Reshaping a minibinder for the PR-1 protein of Moniliophthora

Our target was the Moniliophthora PR-1 protein: MYSWSLIVFISILSPVFGLPSRLDNSIPVPNHLDPSNHKGEFSKERVFNRDDADVSNVCRHSDPTDEWKNAVLEQHNDNRAHYGAMPLTWSDELYPGTEKWACNCQFEHSDPHGRYGENLAAGTPVFYGIEHAMAAWMNESKKYDYDDPHFSNSTGHFTQVVWKSTTQVACALAVCESGTIFATRSSNFVVCRYNPPGNYKGKFGKNVGMLQ

We began with this 69-residue minibinder: MLELEPVPFKDDNGDWFLAVDVTEYDEDDEDDEYFDPSHVAVFDADSDPEEIKADLEFIVRKLEERRKR

This is the structural model for those sequences.
Amino acid sequence: MYSWSLIVFISILSPVFGLPSRLDNSIPVPNHLDPSNHKGEFSKERVFNRDDADVSNVCRHSDPTDEWKNAVLEQHNDNRAHYGAMPLTWSDELYPGTEKWACNCQFEHSDPHGRYGENLAAGTPVFYGIEHAMAAWMNESKKYDYDDPHFSNSTGHFTQVVWKSTTQVACALAVCESGTIFATRSSNFVVCRYNPPGNYKGKFGKNVGMLQ
Amino acid sequence: MLELEPVPFKDDNGDWFLAVDVTEYDEDDEDDEYFDPSHVAVFDADSDPEEIKADLEFIVRKLEERRKR
């Protein structure tokens, strides 16, 4: 059964970022979408080699590049240092399942069975990467209440990123066709998995540090 | 119930993006031992507002279909 409240919220989003005030109306509207923007240094042609001879594969099942691993670790560990958490290391064990999940191109969590934590983000293709996913996840820190440490649906990405007892991470990026995650365009789908898992009930106070 | 929280941010190059956090409020949360975070979608400065709306409606529809299973 559909929730009529949800349908009303979708209608309120139209038109053009006209969101209700209780969702914080301080959002600036981008004044233009200039295609001369030079931020798209992440090239699909370079990374994926757009070679149609490998036509049966939508998503590559290969080892991640050192460049990708270093970007994932740098993004996590720069932020973790600010919140008093030790640096993560890369998990070769987690990566193959993480890549397979990303390549499903379904915007949903896997079923970890207590074996790992999981963060998801999906973005538009040209300017999206681990840096943009991390920025979106870390914005949640503004909502986290250190006087009442607990899980909130709107802070759970942040708390997993900085979770002190987590020691390893693996992330994958999949390029997903339109009609899978986004209706109108392709997407970059980032899946990160964490070991040991974070976001355990009752453990937030000792695992989520204050900004230092 | 699903709520949408749009949050603008700049990347290191000064370019604007819109992060939309699709938060699912689940009355069964008190039974969970660990928690999965919400969903976040990120749109760049080239995004057409009508496309953003359609993409968010699609995400919401998919989430509602999963809840029925």

The site centred on the target's strand around Ala122 and Thr124, which paired with the binder's third strand. Nearby, target loops bearing His109, Asn153 and Tyr200 met a long binder loop, while the target's Gly179 to Arg185 loop met the binder's helix.

All structures and outcomes here were computed, not measured. Swapped residues are always the binder's, and the partners they touched are the target's.

1. We opened with alanine in place of Phe17, serine in place of Asp21, tyrosine in place of Pro37 and histidine in place of Ser38. On the second strand, Phe17 had touched Phe127 and His132, and Asp21 had faced Glu140; both loop residues had met His157. Together, the swaps loosened predicted binding greatly. His38 gained hydrogen bonds, but Ala17 lost its partners and Tyr37 kept only His109, so lost packing may have dominated.

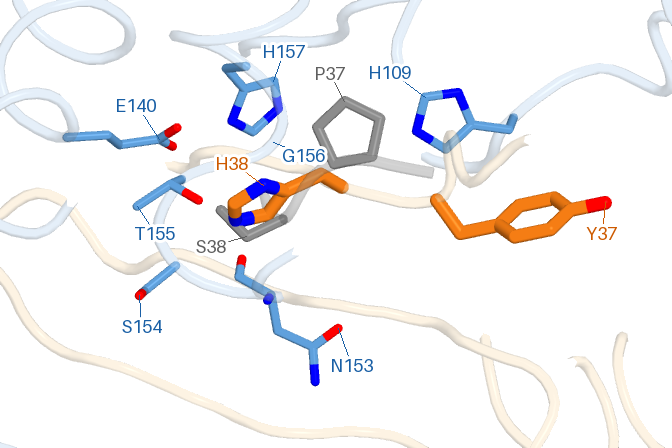
Histidine in place of Ser38 and tyrosine in place of Pro37, old side chains gray and new ones orange, with target residues including His109, Asn153 and His157 in blue. Here and below, any dashes link polar atoms that lie close in one sampled model; only those that persist from model to model count as bonds in the text.

2. Next came leucine in place of Met1, which had grazed Ser5, and valine in place of Asp44, hydrogen-bonded to Thr124 from the third strand. Binding held steady, per the model, and the baseline stayed. Val44 kept only the backbone bond, suggesting the side-chain bond was dispensable.

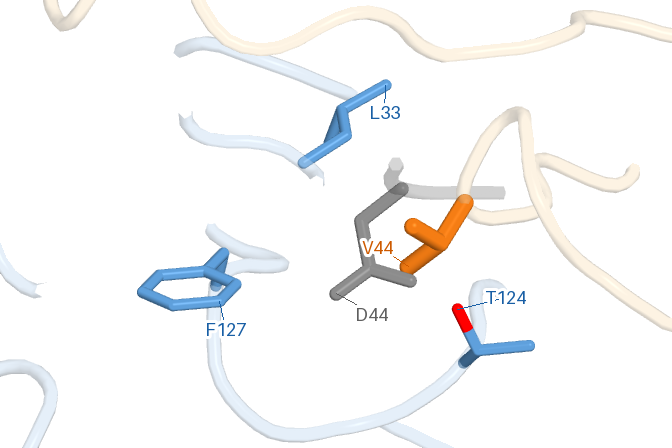
Valine in place of Asp44, with the target's Thr124 and Phe127.

3. This step put proline in place of Asp36, against His109, and valine in place of the helix's Phe58, which had covered Gly179 through Ala183. The pair likely favored complex formation and became the baseline. Pro36 still met His109, Val58 touched only Ala183, and the binder's Tyr34 gained Gly117, Glu118 and Asn199. Proline may have stiffened the loop usefully, though neither swap was tested alone.

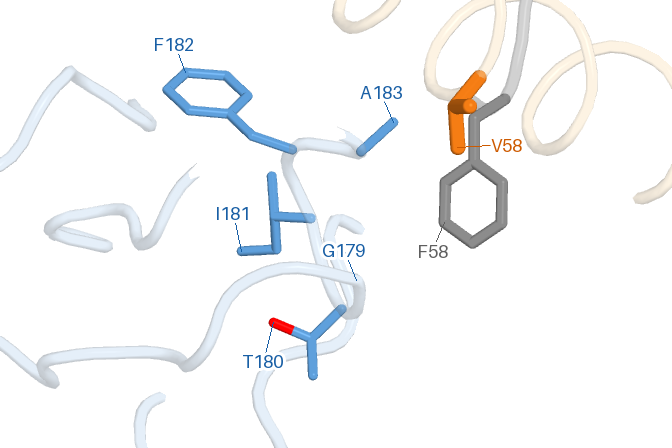
Valine in place of Phe58, with the target's Gly179 through Ala183.

4. Then came asparagine in place of Val40, paired with Ala122 and touching Ala121 and His157, and alanine in place of Lys53, a helix residue without a steady partner. The binder was expected to bind worse. Asn40 kept the pairing but left His157, and Ala53 met Ile10. The pose shifted and hydrogen bonds elsewhere went missing, but the contacts gave no clear cause.

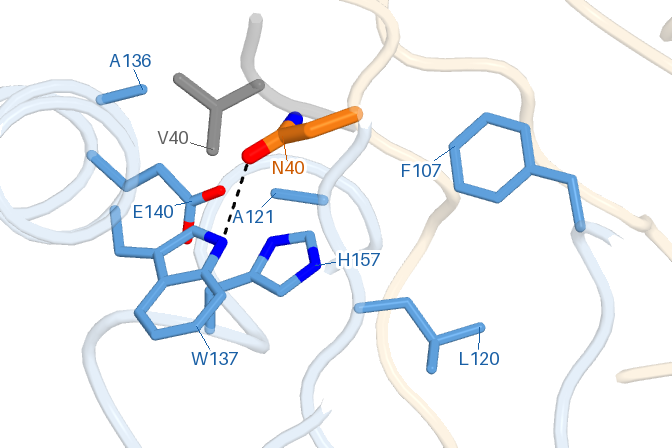
Asparagine in place of Val40, with the target's Ala121, Trp137 and His157.

5. We tried glutamine in place of Asp12, leucine in place of His39 and leucine in place of Val58. Asp12 had lacked a steady partner, His39 had touched and hydrogen-bonded Phe107, and Val58 had met Ala183. Computed affinity improved, and all three entered the baseline. Gln12 reached Glu131, Leu39 lay against Phe107 without the bond, and Leu58 added Gly179. Better nonpolar packing plausibly contributed.

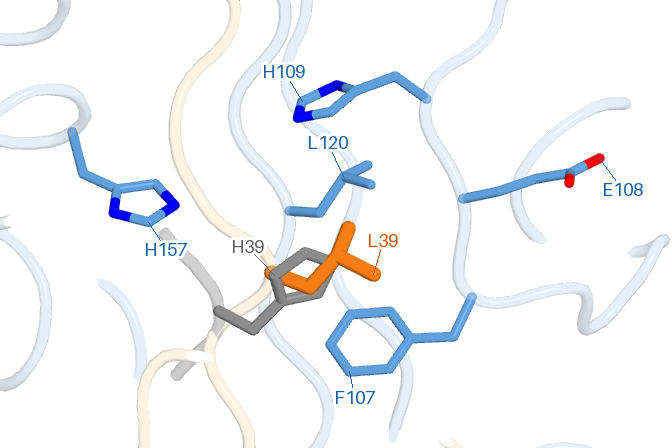
Leucine in place of His39, with the target's Phe107 and Glu108.

6. Here we had alanine in place of Glu5, lysine in place of Asp55 and arginine in place of Lys62. Glu5 had been free; on the helix, Asp55 had bonded to Ala183, Thr184 and Arg185, and Lys62 to Thr180. Modelled binding came out far weaker than the baseline's. The binder could not be placed reliably, so new contacts were unknown. Reversing the charge facing Arg185 was a reasonable suspect.

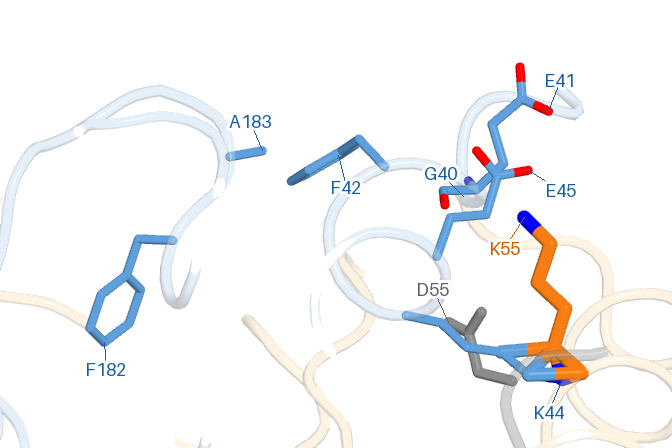
Lysine in place of Asp55, with target residues including Glu41, Phe182 and Ala183.

7. This step brought serine in place of Val7, isoleucine in place of Tyr25, alanine in place of Val42 and alanine in place of Lys53. Val7 and Lys53 had only brushed the target, Tyr25's backbone had bonded to Asn153, and Val42 had paired with Ala122 and Thr124 beside Phe127. Predicted binding loosened sharply. Ala42 kept its pairing and met Tyr128, while Ile25 lost the Asn153 bond. These modest changes did not explain so large a drop.

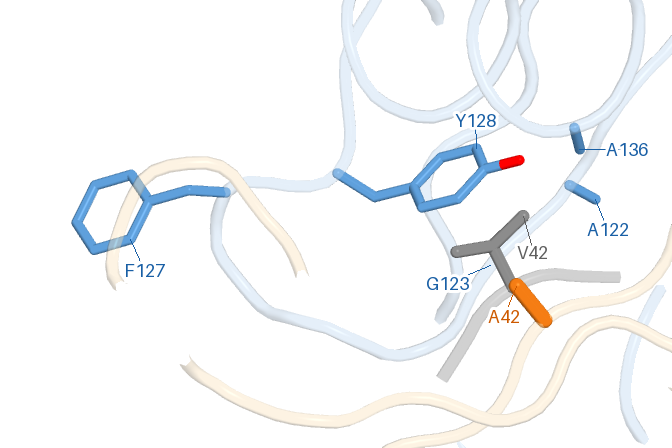
Alanine in place of Val42, with the target's Ala122, Phe127 and Tyr128.

8. Next were isoleucine in place of Phe17, glutamine in place of Phe35 and leucine in place of Ala41. Phe17 had touched Val126, Phe127 and His132; the loop's Phe35 had met Phe151, Asn199 and Lys201; Ala41 had met Phe182. Binding dropped steeply, per the model. Ile17 kept only His132 and Gln35 only Phe151, while Leu41 added Phe107. As in step 1, removing the ring at 17 may have been costly.

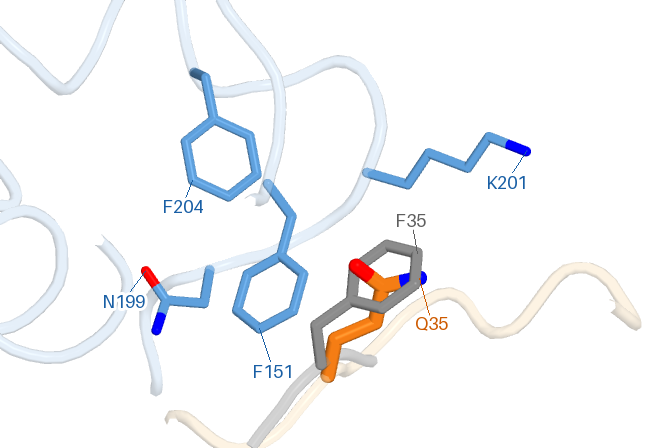
Glutamine in place of Phe35, with the target's Phe151, Asn199 and Lys201.

9. We moved to valine in place of Pro36, valine in place of Ala45 and leucine in place of Val60. The first two had touched His109 and Pro30 from loops, and Val60 nothing steadily. The set likely left complex formation unaffected and was not kept. Val36 retained His109, Val45 lost Pro30, and Leu60 reached Leu6 from the helix. Proline thus seemed not to be essential at 36.

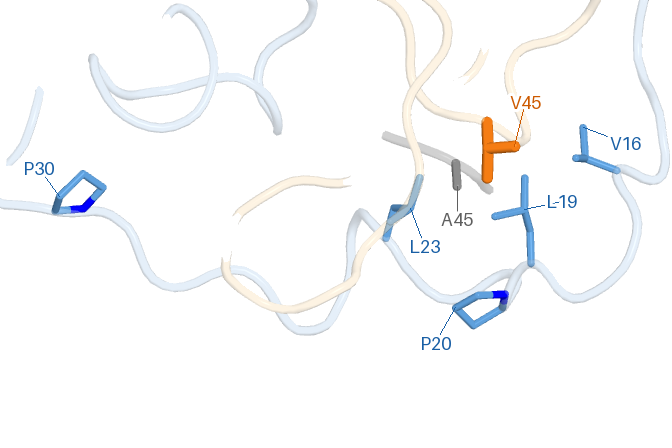
Valine in place of Ala45, with the target's Leu23 and Pro30.

10. Then came tyrosine in place of Glu24, asparagine in place of Phe35 and leucine in place of Arg67. Glu24 had skimmed His109, Phe35 had held Phe151, Asn199 and Lys201, and Arg67 had bonded to Trp4. The binder was expected to bind about as well, and the baseline stood. Tyr24 and Leu67 found no partners, and Asn35 kept only Phe151. That tolerance pointed away from position 35 as the main problem in step 8.

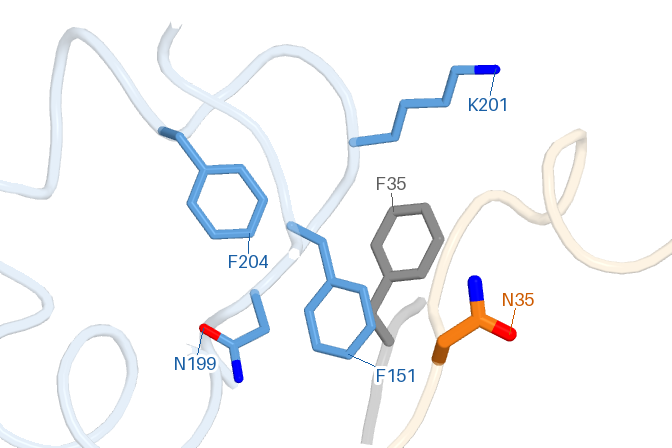
Asparagine in place of Phe35, with the target's Phe151, Asn199 and Lys201.

11. This step combined glutamine in place of Tyr25, leucine in place of Asp55, leucine in place of Ile59 and valine in place of Arg66. Tyr25 had met Asn153, Ile59 had nestled against Phe107, Ile181 and Phe182, and Asp55 and Arg66 had formed salt bridges with Arg185 and Glu108. Computed affinity was compromised. Gln25 moved to Trp4 and Ser5, Leu59 kept only Phe107, and both bridges vanished. Nonpolar side chains probably could not replace those charge pairs.

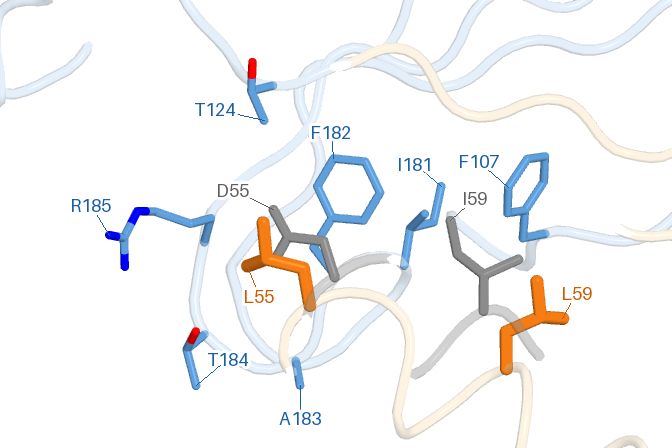
Leucine in place of both Asp55 and Ile59, with the target's Phe107, Phe182 and Arg185.

12. On the third strand we tried asparagine in place of Val40, against Ala121 and His157, and alanine in place of Val42, against Phe127. Modelled binding came out about equal to the baseline, which stayed. Asn40 touched Ala121 and Trp137, and Ala42 touched Tyr128. Both kept their backbone pairing, which may explain the tolerance.

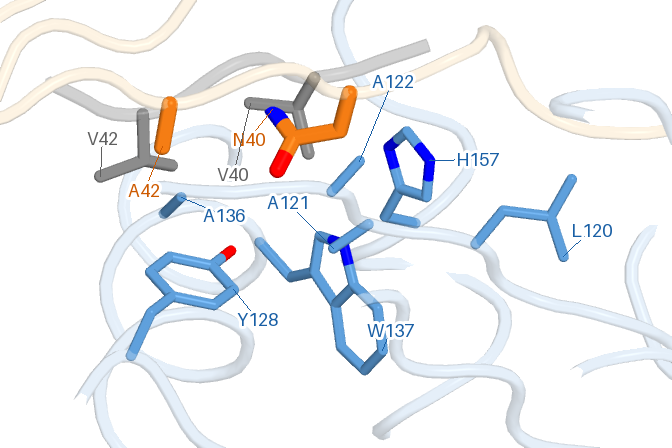
Asparagine in place of Val40 and alanine in place of Val42, with the target's Ala121, Tyr128 and Trp137.

13. Next came isoleucine in place of Leu2, glutamate in place of Pro36, alanine in place of Val42 and leucine in place of Glu51. Leu2 had hardly engaged; the others had touched His109, Phe127 and Thr184, respectively. The swaps preserved predicted binding and were not kept. Ile2 sat free, Ala42 met Tyr128, and Glu36 and Leu51 kept the old partners, suggesting charge mattered little at those two positions.

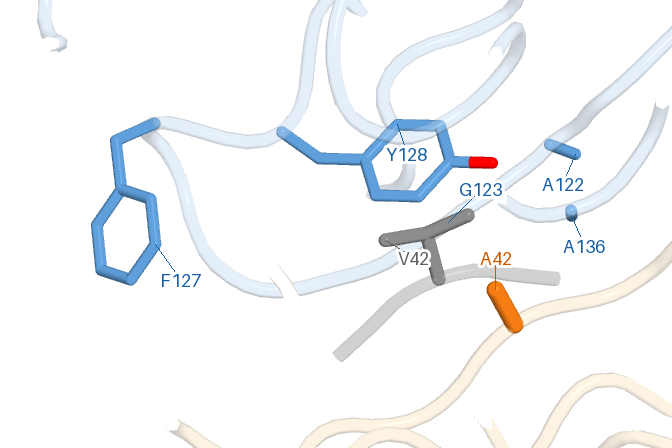
Alanine in place of Val42, with the target's Gly123, Phe127 and Tyr128.

14. We then tried tryptophan in place of Phe17, asparagine in place of Asp21, asparagine in place of Val40 and alanine in place of Lys53. Phe17 had touched Val126, Phe127 and His132, Asp21 had faced the like-charged Glu140, Val40 had met Ala121 and His157, and Lys53 had grazed Ile10. Binding rose, per the model, giving a new baseline. Trp17 spanned Phe127, Tyr128 and His132, Asn21 removed the charge clash, Asn40 hydrogen-bonded to Trp137, and Ala53 brushed Leu6. Since the last two swaps had fared worse in step 4, the larger ring, the neutralized charge or both probably helped.

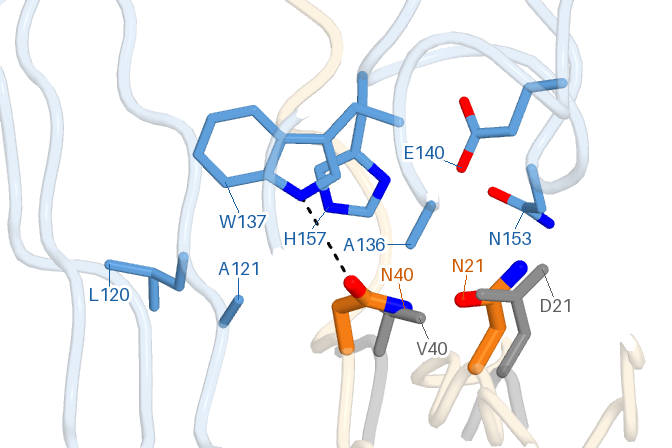
Asparagine in place of both Val40 and Asp21, with the target's Trp137, Glu140 and His157.

15. This step placed serine in place of Asn13, alanine in place of Val42 and valine in place of Ile59. Asn13 had been free, Val42 had touched Tyr128, and Ile59 had met Phe107, Ile181 and Phe182. Complex formation was likely unaffected, and the baseline held. Ala42 and Val59 kept the same partners, so smaller nonpolar side chains apparently sufficed.

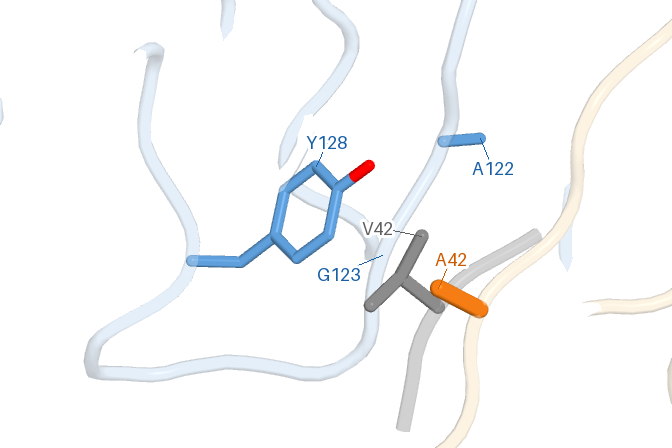
Alanine in place of Val42, with the target's Ala122 and Tyr128.

16. Next were leucine in place of Phe35, against Phe151, Asn199 and Lys201, and alanine in place of Val42, against Tyr128. The binder was expected to bind about the same, and neither was kept. Ala42 retained its contacts and Leu35 only Phe151, again suggesting that this ring was optional.

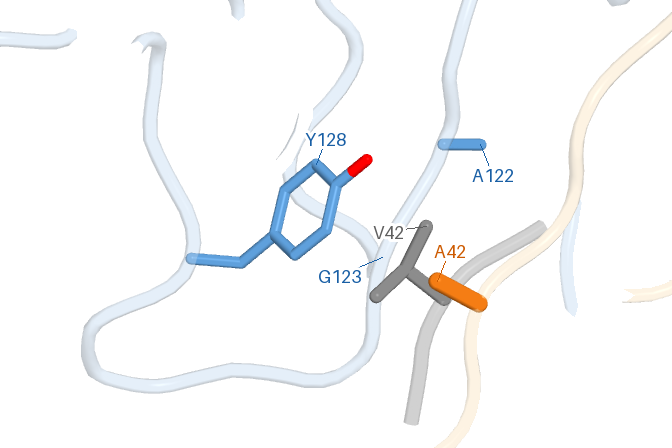
Alanine in place of Val42, with the target's Ala122, Gly123 and Tyr128.

17. We tried proline in place of Ser38, hydrogen-bonded to Asn153 and His157, and asparagine in place of Leu63, which had skimmed Phe107 and Glu108. Computed affinity was conserved, and the baseline remained. Asn63 stayed peripheral. Pro38 kept the backbone bond to His157 and rested against both old partners, perhaps offsetting the lost hydroxyl.

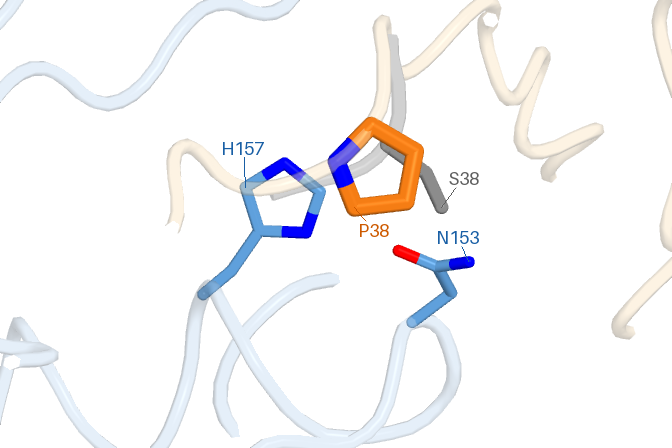
Proline in place of Ser38, with the target's Asn153 and His157.

18. In the long loop came arginine in place of Glu33, which had met Tyr200 and Lys201, and phenylalanine in place of Tyr34, which had touched Gly117, Asn199 and Tyr200 and bonded to Glu118's backbone. Modelled binding came out weaker than the baseline's. Arg33 lost its backbone pairing with Lys201, and Phe34 moved to Phe151 and Lys201. A positive charge near that lysine, or the missing hydroxyl, may have unseated the loop.

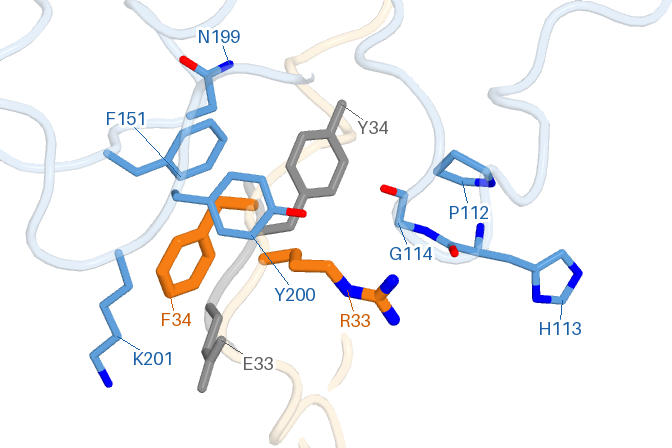
Phenylalanine in place of Tyr34 and arginine in place of Glu33, with the target's Phe151, Tyr200 and Lys201.

The best design came from step 14 and was predicted to bind far better than the start: MLELEPVPFKDQNGDWWLAVNVTEYDEDDEDDEYFPPSLNAVFDADSDPEEIAADLELIVRKLEERRKR

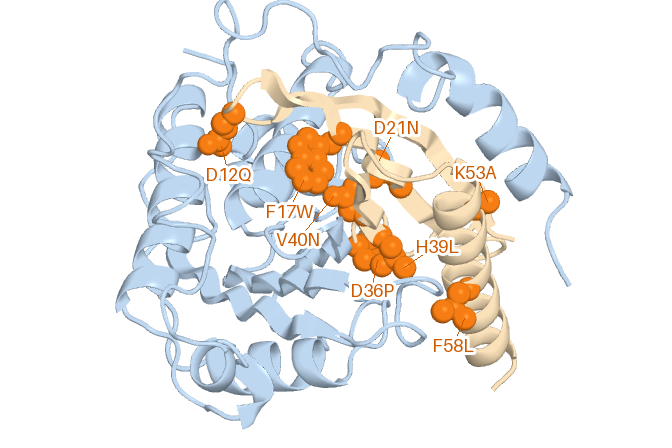
The final complex, target pale blue and binder pale orange, with side chains that differ from the start as orange spheres.

So what did this target want? The predictions favored a binder strand paired with the target's Ala122 and Thr124 through positions 40 and 42, with valine or alanine at 42; asparagine at 40 depended on its companions. They favored a large aromatic at binder position 17, neutral asparagine at 21, and aliphatic side chains at 39, 58 and 59. The best design also kept its own Asp55 and Arg66 opposite the target's Arg185 and Glu108, and its loop residues Glu33, Tyr34 and Pro37, while positions 35, 36 and 38 were forgiving. The predictions disfavored sets that removed the ring at 17, replaced the acid at 55, or altered 33 and 34 together. Because every step combined swaps, each of these preferences remained an inference.